# Fitting a helical minibinder to chorismate mutase

The site on this alphaproteobacterial chorismate mutase poses a mixed chemical problem. A helix displays tyrosine, isoleucine and small residues, with charged side chains alongside and a proline-containing loop beyond. A binder has to cover the nonpolar surface while leaving the polar groups with water or suitable partners.

Target sequence: MTEVRMGVDAVDRELVQLLKRRFGYMDAAARIKPERGLVRDEPRKAQVIENVRRHAAEAGIPDQPIADLWDRLIEASIAYEFEKFDRMRG

Starting minibinder, 87 residues: GGGEEEGLSEEERKERIKRELKREFEELFEEALKELKKLGSGSKKARRKVIREFARRALKLIAKVEEDDELFEFALEEAMKYVKELQ

Predicted structure:
Amino acid sequence: MTEVRMGVDAVDRELVQLLKRRFGYMDAAARIKPERGLVRDEPRKAQVIENVRRHAAEAGIPDQPIADLWDRLIEASIAYEFEKFDRMRG
Amino acid sequence: GGGEEEGLSEEERKERIKRELKREFEELFEEALKELKKLGSGSKKARRKVIREFARRALKLIAKVEEDDELFEFALEEAMKYVKELQ
């Protein structure tokens, strides 16, 4: 029990570091986009979800639950990007 | 191993990468400028789409160096410079 819990904790720390890298993209995007209206890109969101669904299936993990998680992650990323966009110009 | 990679200083390697990035950004900019020139003062939606595509491709270039703070900032400054010129 304790050893399994510690193993998951280590994986979760690595996942958060990857998420940090991913949010670094939102930081860069907020700096280079000239208009607030360019932050949200629904066709791009759909493409990212489809890509991750395929990656999950190839990895042998539940693809639809992972796609659902990515939908929430993308929305958090968009909100983060909006906040950064506004802060850099306010 | 590393004889030839060891033969370049870290500063020389970064300068080479910066020159390559600068060339790539210039190519992206010229392509975007060419598309904007075709549009003239036409549709604002069409011009916005060109700038969106430039930003998307610029982010791909920035991603290539995201783990090196110096190169990342250099790439970002290049992208921002050209976005201002496209507006």

Every structure here is a prediction, and every binding outcome is computed from it rather than measured. Substitutions are always in the binder, and each variant is built from and compared with the template, the best design so far.

## 1. A58E and A79G

A58E adds a charge to binder helix 2, and A79G removes a methyl group from helix 3. The starting design has no reliable placement on the target, so neither alanine has assignable contacts. Predicted binding is weaker. The variant is also unplaced, leaving no contacts to explain the decline.

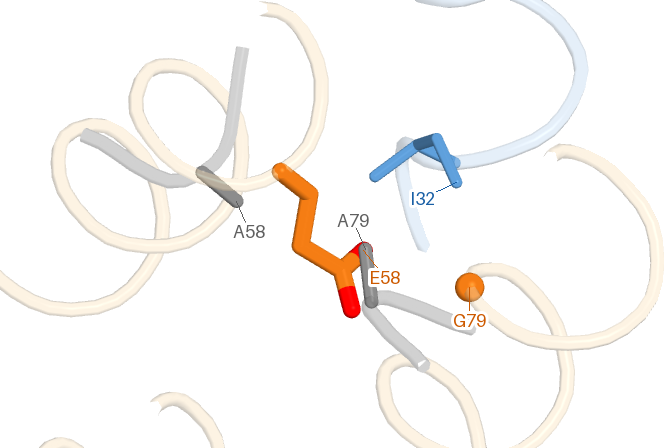
A58E and A79G beside target I32, with old side chains gray, new ones orange and target residues blue. Throughout, dashed lines are the polar contacts of just the one model drawn; some don't hold up in repeat predictions, and the text doesn't count them.

## 2. I62W

I62W puts a bulky indole on helix 2 in place of an isoleucine whose partners are unknown. The substitution is predicted to diminish binding. The docking remains uncertain, so crowding by tryptophan is only a guess.

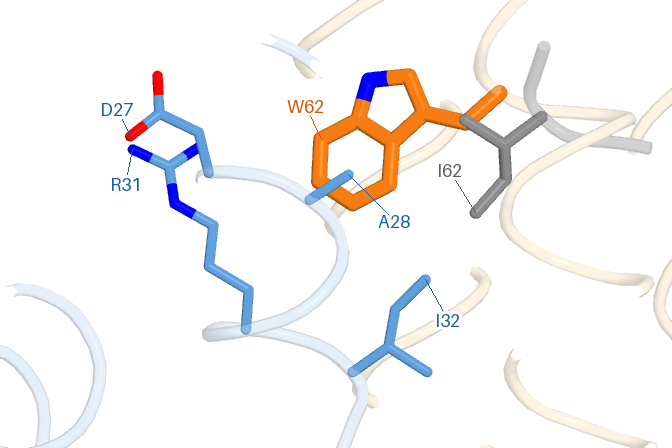
I62W with target D27, A28, R31 and I32.

## 3. G2E, E66D and K84E

G2E and E66D alter loops, while K84E reverses a charge on helix 3. None of the old residues has defined contacts. Predicted binding is essentially unchanged, no dependable complex emerges, and the starting design remains the template.

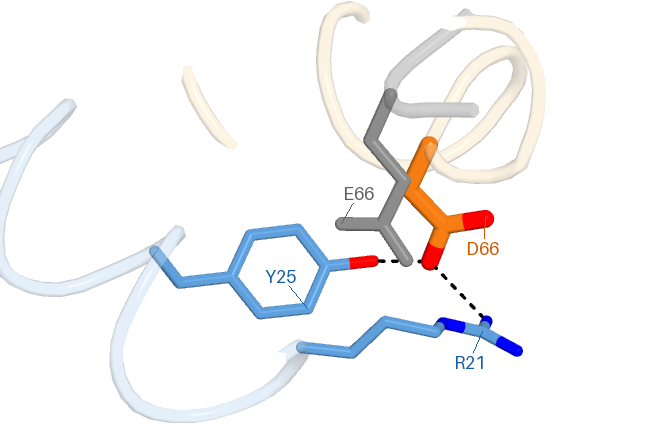
E66D near target R21 and Y25.

## 4. A46E and V83R

A46E on helix 2 and V83R on helix 3 replace nonpolar residues, again without known partners, with charged ones. Predicted binding is stronger, and this variant becomes the template.

The binder now takes a defined position. Its R83 hydrogen-bonds to the backbone of target I32 and rests against target P34, while its E46 makes no consistent contact. Arginine is well suited to reaching exposed carbonyls at the end of a helix, which makes R83 the likelier contributor, although neither substitution is tested alone.

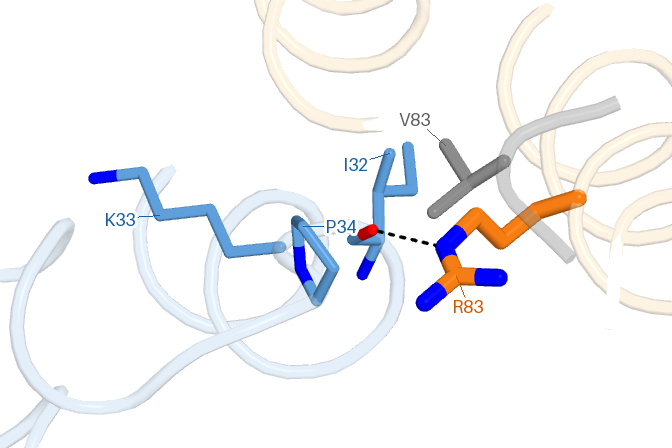
V83R with target I32, K33 and P34.

## 5. L59M

L59M changes a helix 2 leucine that lies against target Y25, A28, A29, I32 and K33, and whose backbone hydrogen-bonds to that tyrosine. Predicted binding weakens, and the placement becomes unreliable. Flexible, unbranched methionine may fill this patch less snugly than leucine.

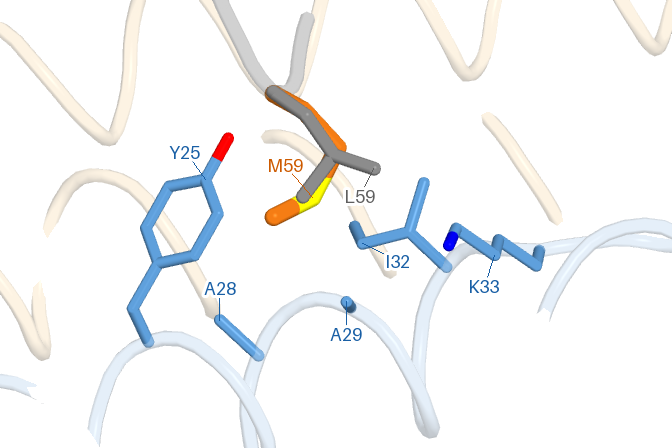
L59M among target Y25, A28, A29, I32 and K33.

## 6. R52E, L76V and M80A

R52E reverses a helix 2 charge, replacing an arginine that forms a salt bridge with target E35 and touches target L38. On helix 3, L76V and M80A shorten residues that meet target A28 and R31, respectively. Predicted binding holds level, so the template stays.

Binder E52 keeps only target L38, V76 contacts target A28 and R31, and A80 grazes the surface. Elsewhere, binder E66 engages target R21 and Y25 and binder E73 pairs with target R31, while some contacts from binder L59, I62 and E67 disappear. The gains and losses may cancel.

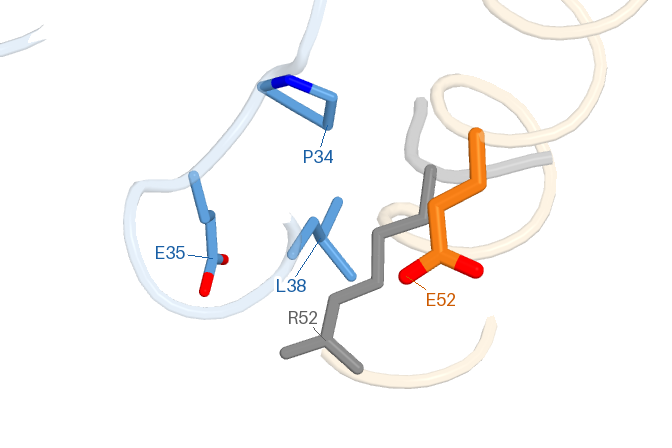
R52E beside target P34, E35 and L38.

## 7. G42S, L59I and M80D

G42S changes a loop glycine with no lasting target contact. L59I reshapes the leucine spanning target Y25 to K33, and M80D replaces the methionine against target R31. Predicted binding is far weaker, with no trustworthy docking. Branching nearer the backbone at 59 could spoil the fit, and aspartate at 80 is a poor helix former, but their effects cannot be separated.

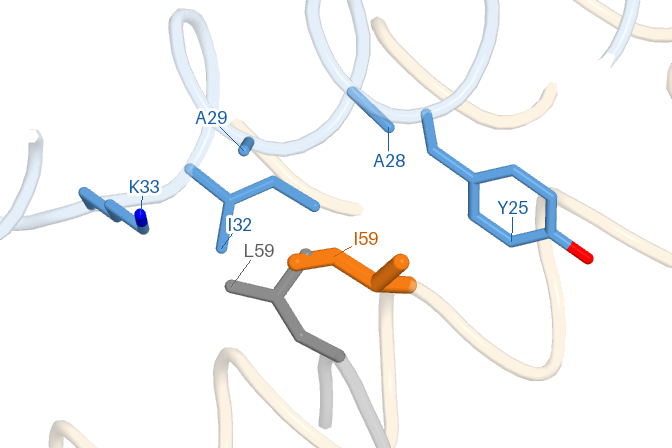
L59I among target Y25, A28, A29, I32 and K33.

## 8. R48K and R83I

R48K alters a helix 2 arginine salt-bridged to target E35, and R83I replaces the one contacting target I32 and P34. Together they are predicted to diminish binding, and the binder's position is no longer clear. Isoleucine's side chain cannot donate a hydrogen bond, a plausible cost, though the shorter lysine may also matter.

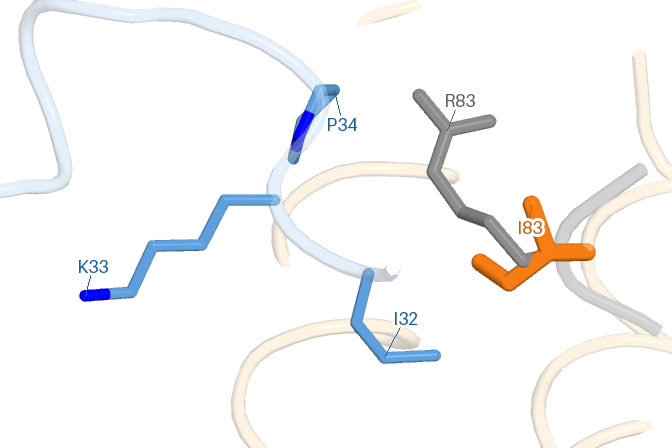
R83I with target I32, K33 and P34.

## 9. A55W

A55W greatly enlarges a helix 2 residue whose methyl group sits against target I32. Weaker predicted binding follows, without a credible bound arrangement. The helices probably approach too closely here to admit an indole.

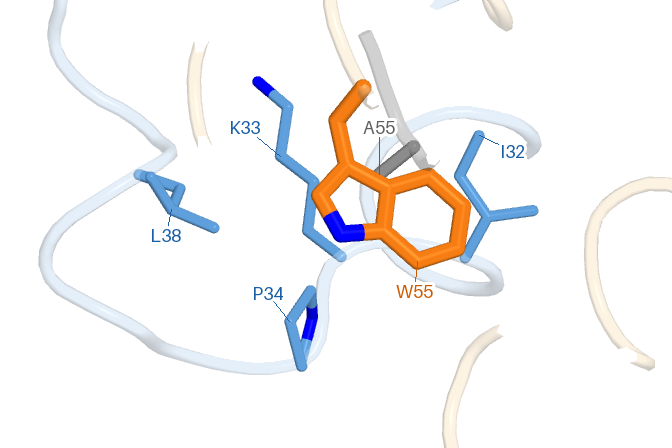
A55W near target I32, K33, P34 and L38.

## 10. R52K and F72K

R52K keeps the positive charge facing target E35 and L38. F72K replaces a helix 3 ring lying on target G24 and Y25. Predicted binding is weaker, and the new contacts cannot be assigned. Trading aromatic packing for a charge is a likely penalty, but it is not isolated.

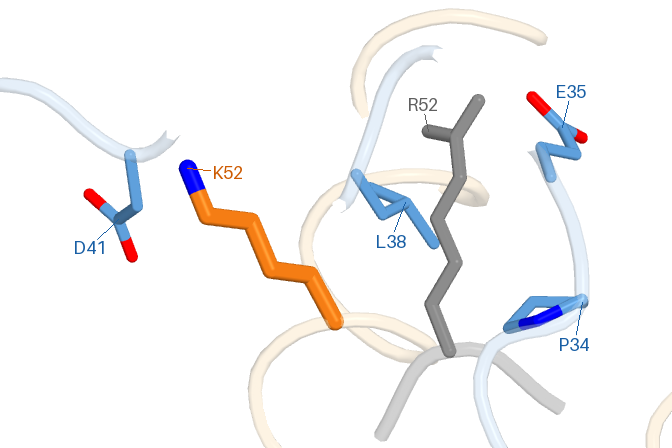
R52K with target P34, E35, L38 and D41.

## 11. I62L

I62L moves the branch point of a helix 2 side chain that contacts target Y25. The substitution is predicted to boost binding and is carried forward.

Binder L62 only brushes target Y25, A28 and I32, but binder F72 gains contact with target A28. The benefit may therefore be indirect: leucine favors helices more than isoleucine does and could let its neighbors settle, without the bulk of tryptophan.

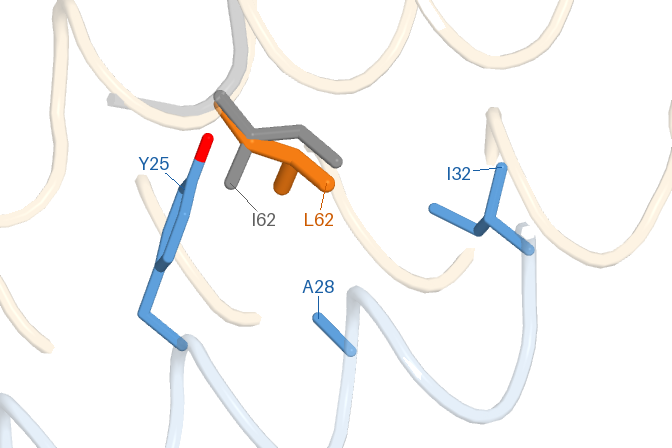
I62L beside target Y25, A28 and I32.

## 12. E67L

E67L makes a loop residue nonpolar where the glutamate has a backbone hydrogen bond with target R21. Predicted binding hardly moves, and the template is retained. The leucine leans on target R21 instead, while binder F72 loses target A28, perhaps an even trade.

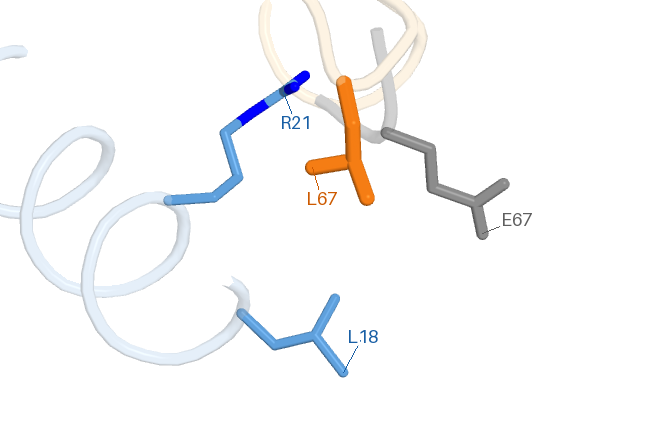
E67L near target L18 and R21.

## 13. E67D

E67D shortens the same glutamate beside target R21 while preserving its charge. There is no appreciable change in predicted binding, and the substitution is not kept. The backbone hydrogen bond persists, suggesting that it depends little on side-chain length.

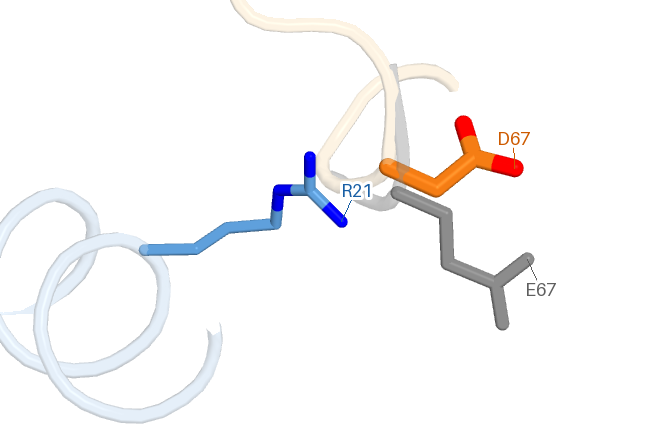
E67D with target R21.

## 14. R52A, E67L and M80V

R52A removes the arginine touching target P34 and L38 and salt-bridged to target E35. E67L changes the loop residue bonded to target R21, and M80V shortens the methionine on target R31. Predicted binding stays about the same, leaving the template in place.

Binder A52 keeps target P34, V80 keeps target R31, and L67 skims target R21. Binder L59 loses its hydrogen bond, and A63 and F72 lose some packing. The contacts do not explain why these losses are tolerated.

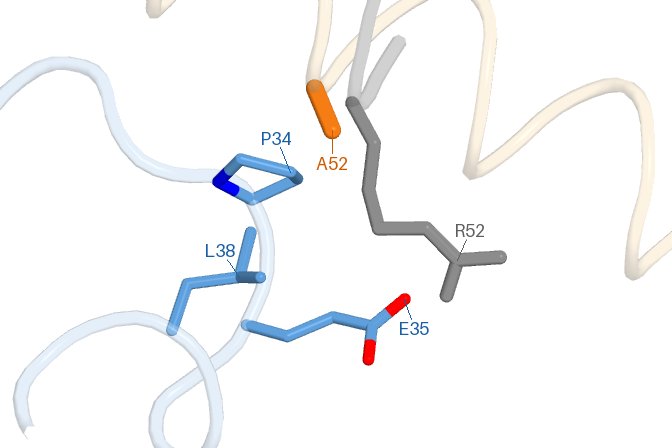
R52A beside target P34, E35 and L38.

## 15. R52A, A63P and M80V

R52A and M80V again replace partners of target E35 and R31, now alongside A63P, which changes a helix 2 alanine touching target Y25. Predicted binding is far stronger, and all three enter the template.

Binder A52, P63 and V80 contact target L38, Y25 and R31, respectively. Binder E66 gains a salt bridge with target R21, and binder L59 gains contact with target A28. The backbone hydrogen bonds at binder L59 and E67 disappear, as does the contact of binder F72 with target G24. Comparison with variant 14 points toward proline, which may reshape the helix end and redirect the loop. However, those variants also differ at 67, and A63P is never tested alone.

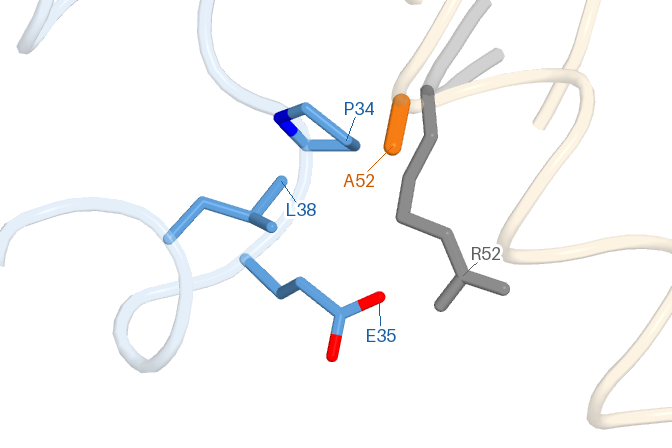
R52A with target P34, E35 and L38.

## 16. L76V

L76V trims a helix 3 leucine resting on target A28, R31 and I32. It is predicted to boost binding and joins the template. Valine keeps the same partners, and binder V80 now also reaches target I32. A smaller side chain may let the helix approach more closely, a benefit that different neighbors could have masked in variant 6.

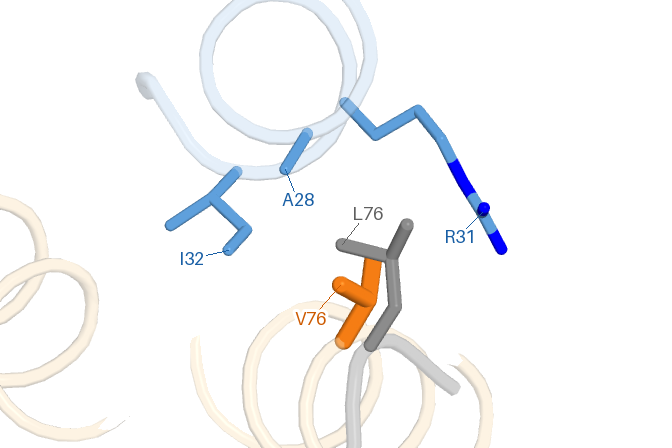
L76V against target A28, R31 and I32.

## 17. A55L and E77L

A55L enlarges the alanine against target I32, and E77L replaces a helix 3 glutamate in marginal contact with target R31. Predicted binding is much weaker, and the complex loses its defined arrangement. Crowding at 55 would agree with A55W, though losing the glutamate may contribute.

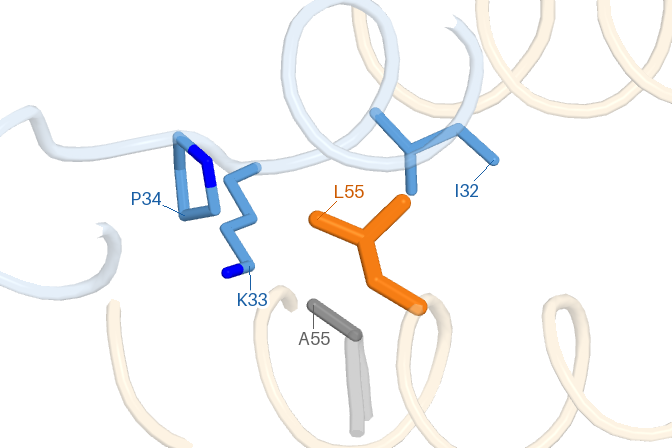
A55L near target I32, K33 and P34.

## What this target wants from a binder

Variant 16 is the best design, with far stronger predicted binding than the start. It carries A46E, R52A, I62L, A63P, L76V, M80V and V83R.

Final sequence: GGGEEEGLSEEERKERIKRELKREFEELFEEALKELKKLGSGSKKERRKVIAEFARRALKLLPKVEEDDELFEFAVEEAVKYRKELQ

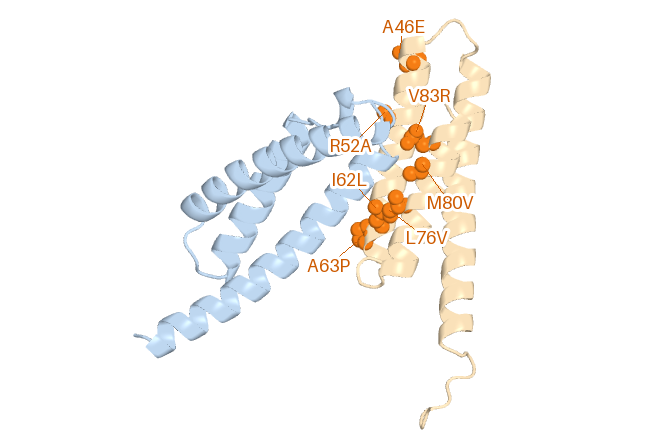
The final complex, with the target pale blue, the binder pale orange and side chains that differ from the start as orange spheres.

The predictions favor a closely fitted nonpolar center over target Y25, A28, A29 and I32. On the binder, this means alanine at 55, leucines at 59 and 62, an aromatic ring at 72, and compact side chains at 76, 79 and 80. Proline at 63 is favored in combination with A52 and V80.

Around that center, the modelled interface uses complementary polar groups. Binder R48 pairs with target E35, binder E66 and E67 with target R21, and binder E73 with target R31. Binder R83 and Q87 hydrogen-bond to the target backbone where its helix gives way to a loop. A salt bridge from position 52 appears dispensable, and position 67 tolerates both aspartate and leucine.

The predictions argue against bulk at 55, tryptophan at 62 and even conservative replacements of L59. With less certainty, because these substitutions come in groups, they also disfavor lysine at 72, aspartate at 80 and the loss of arginine at 83.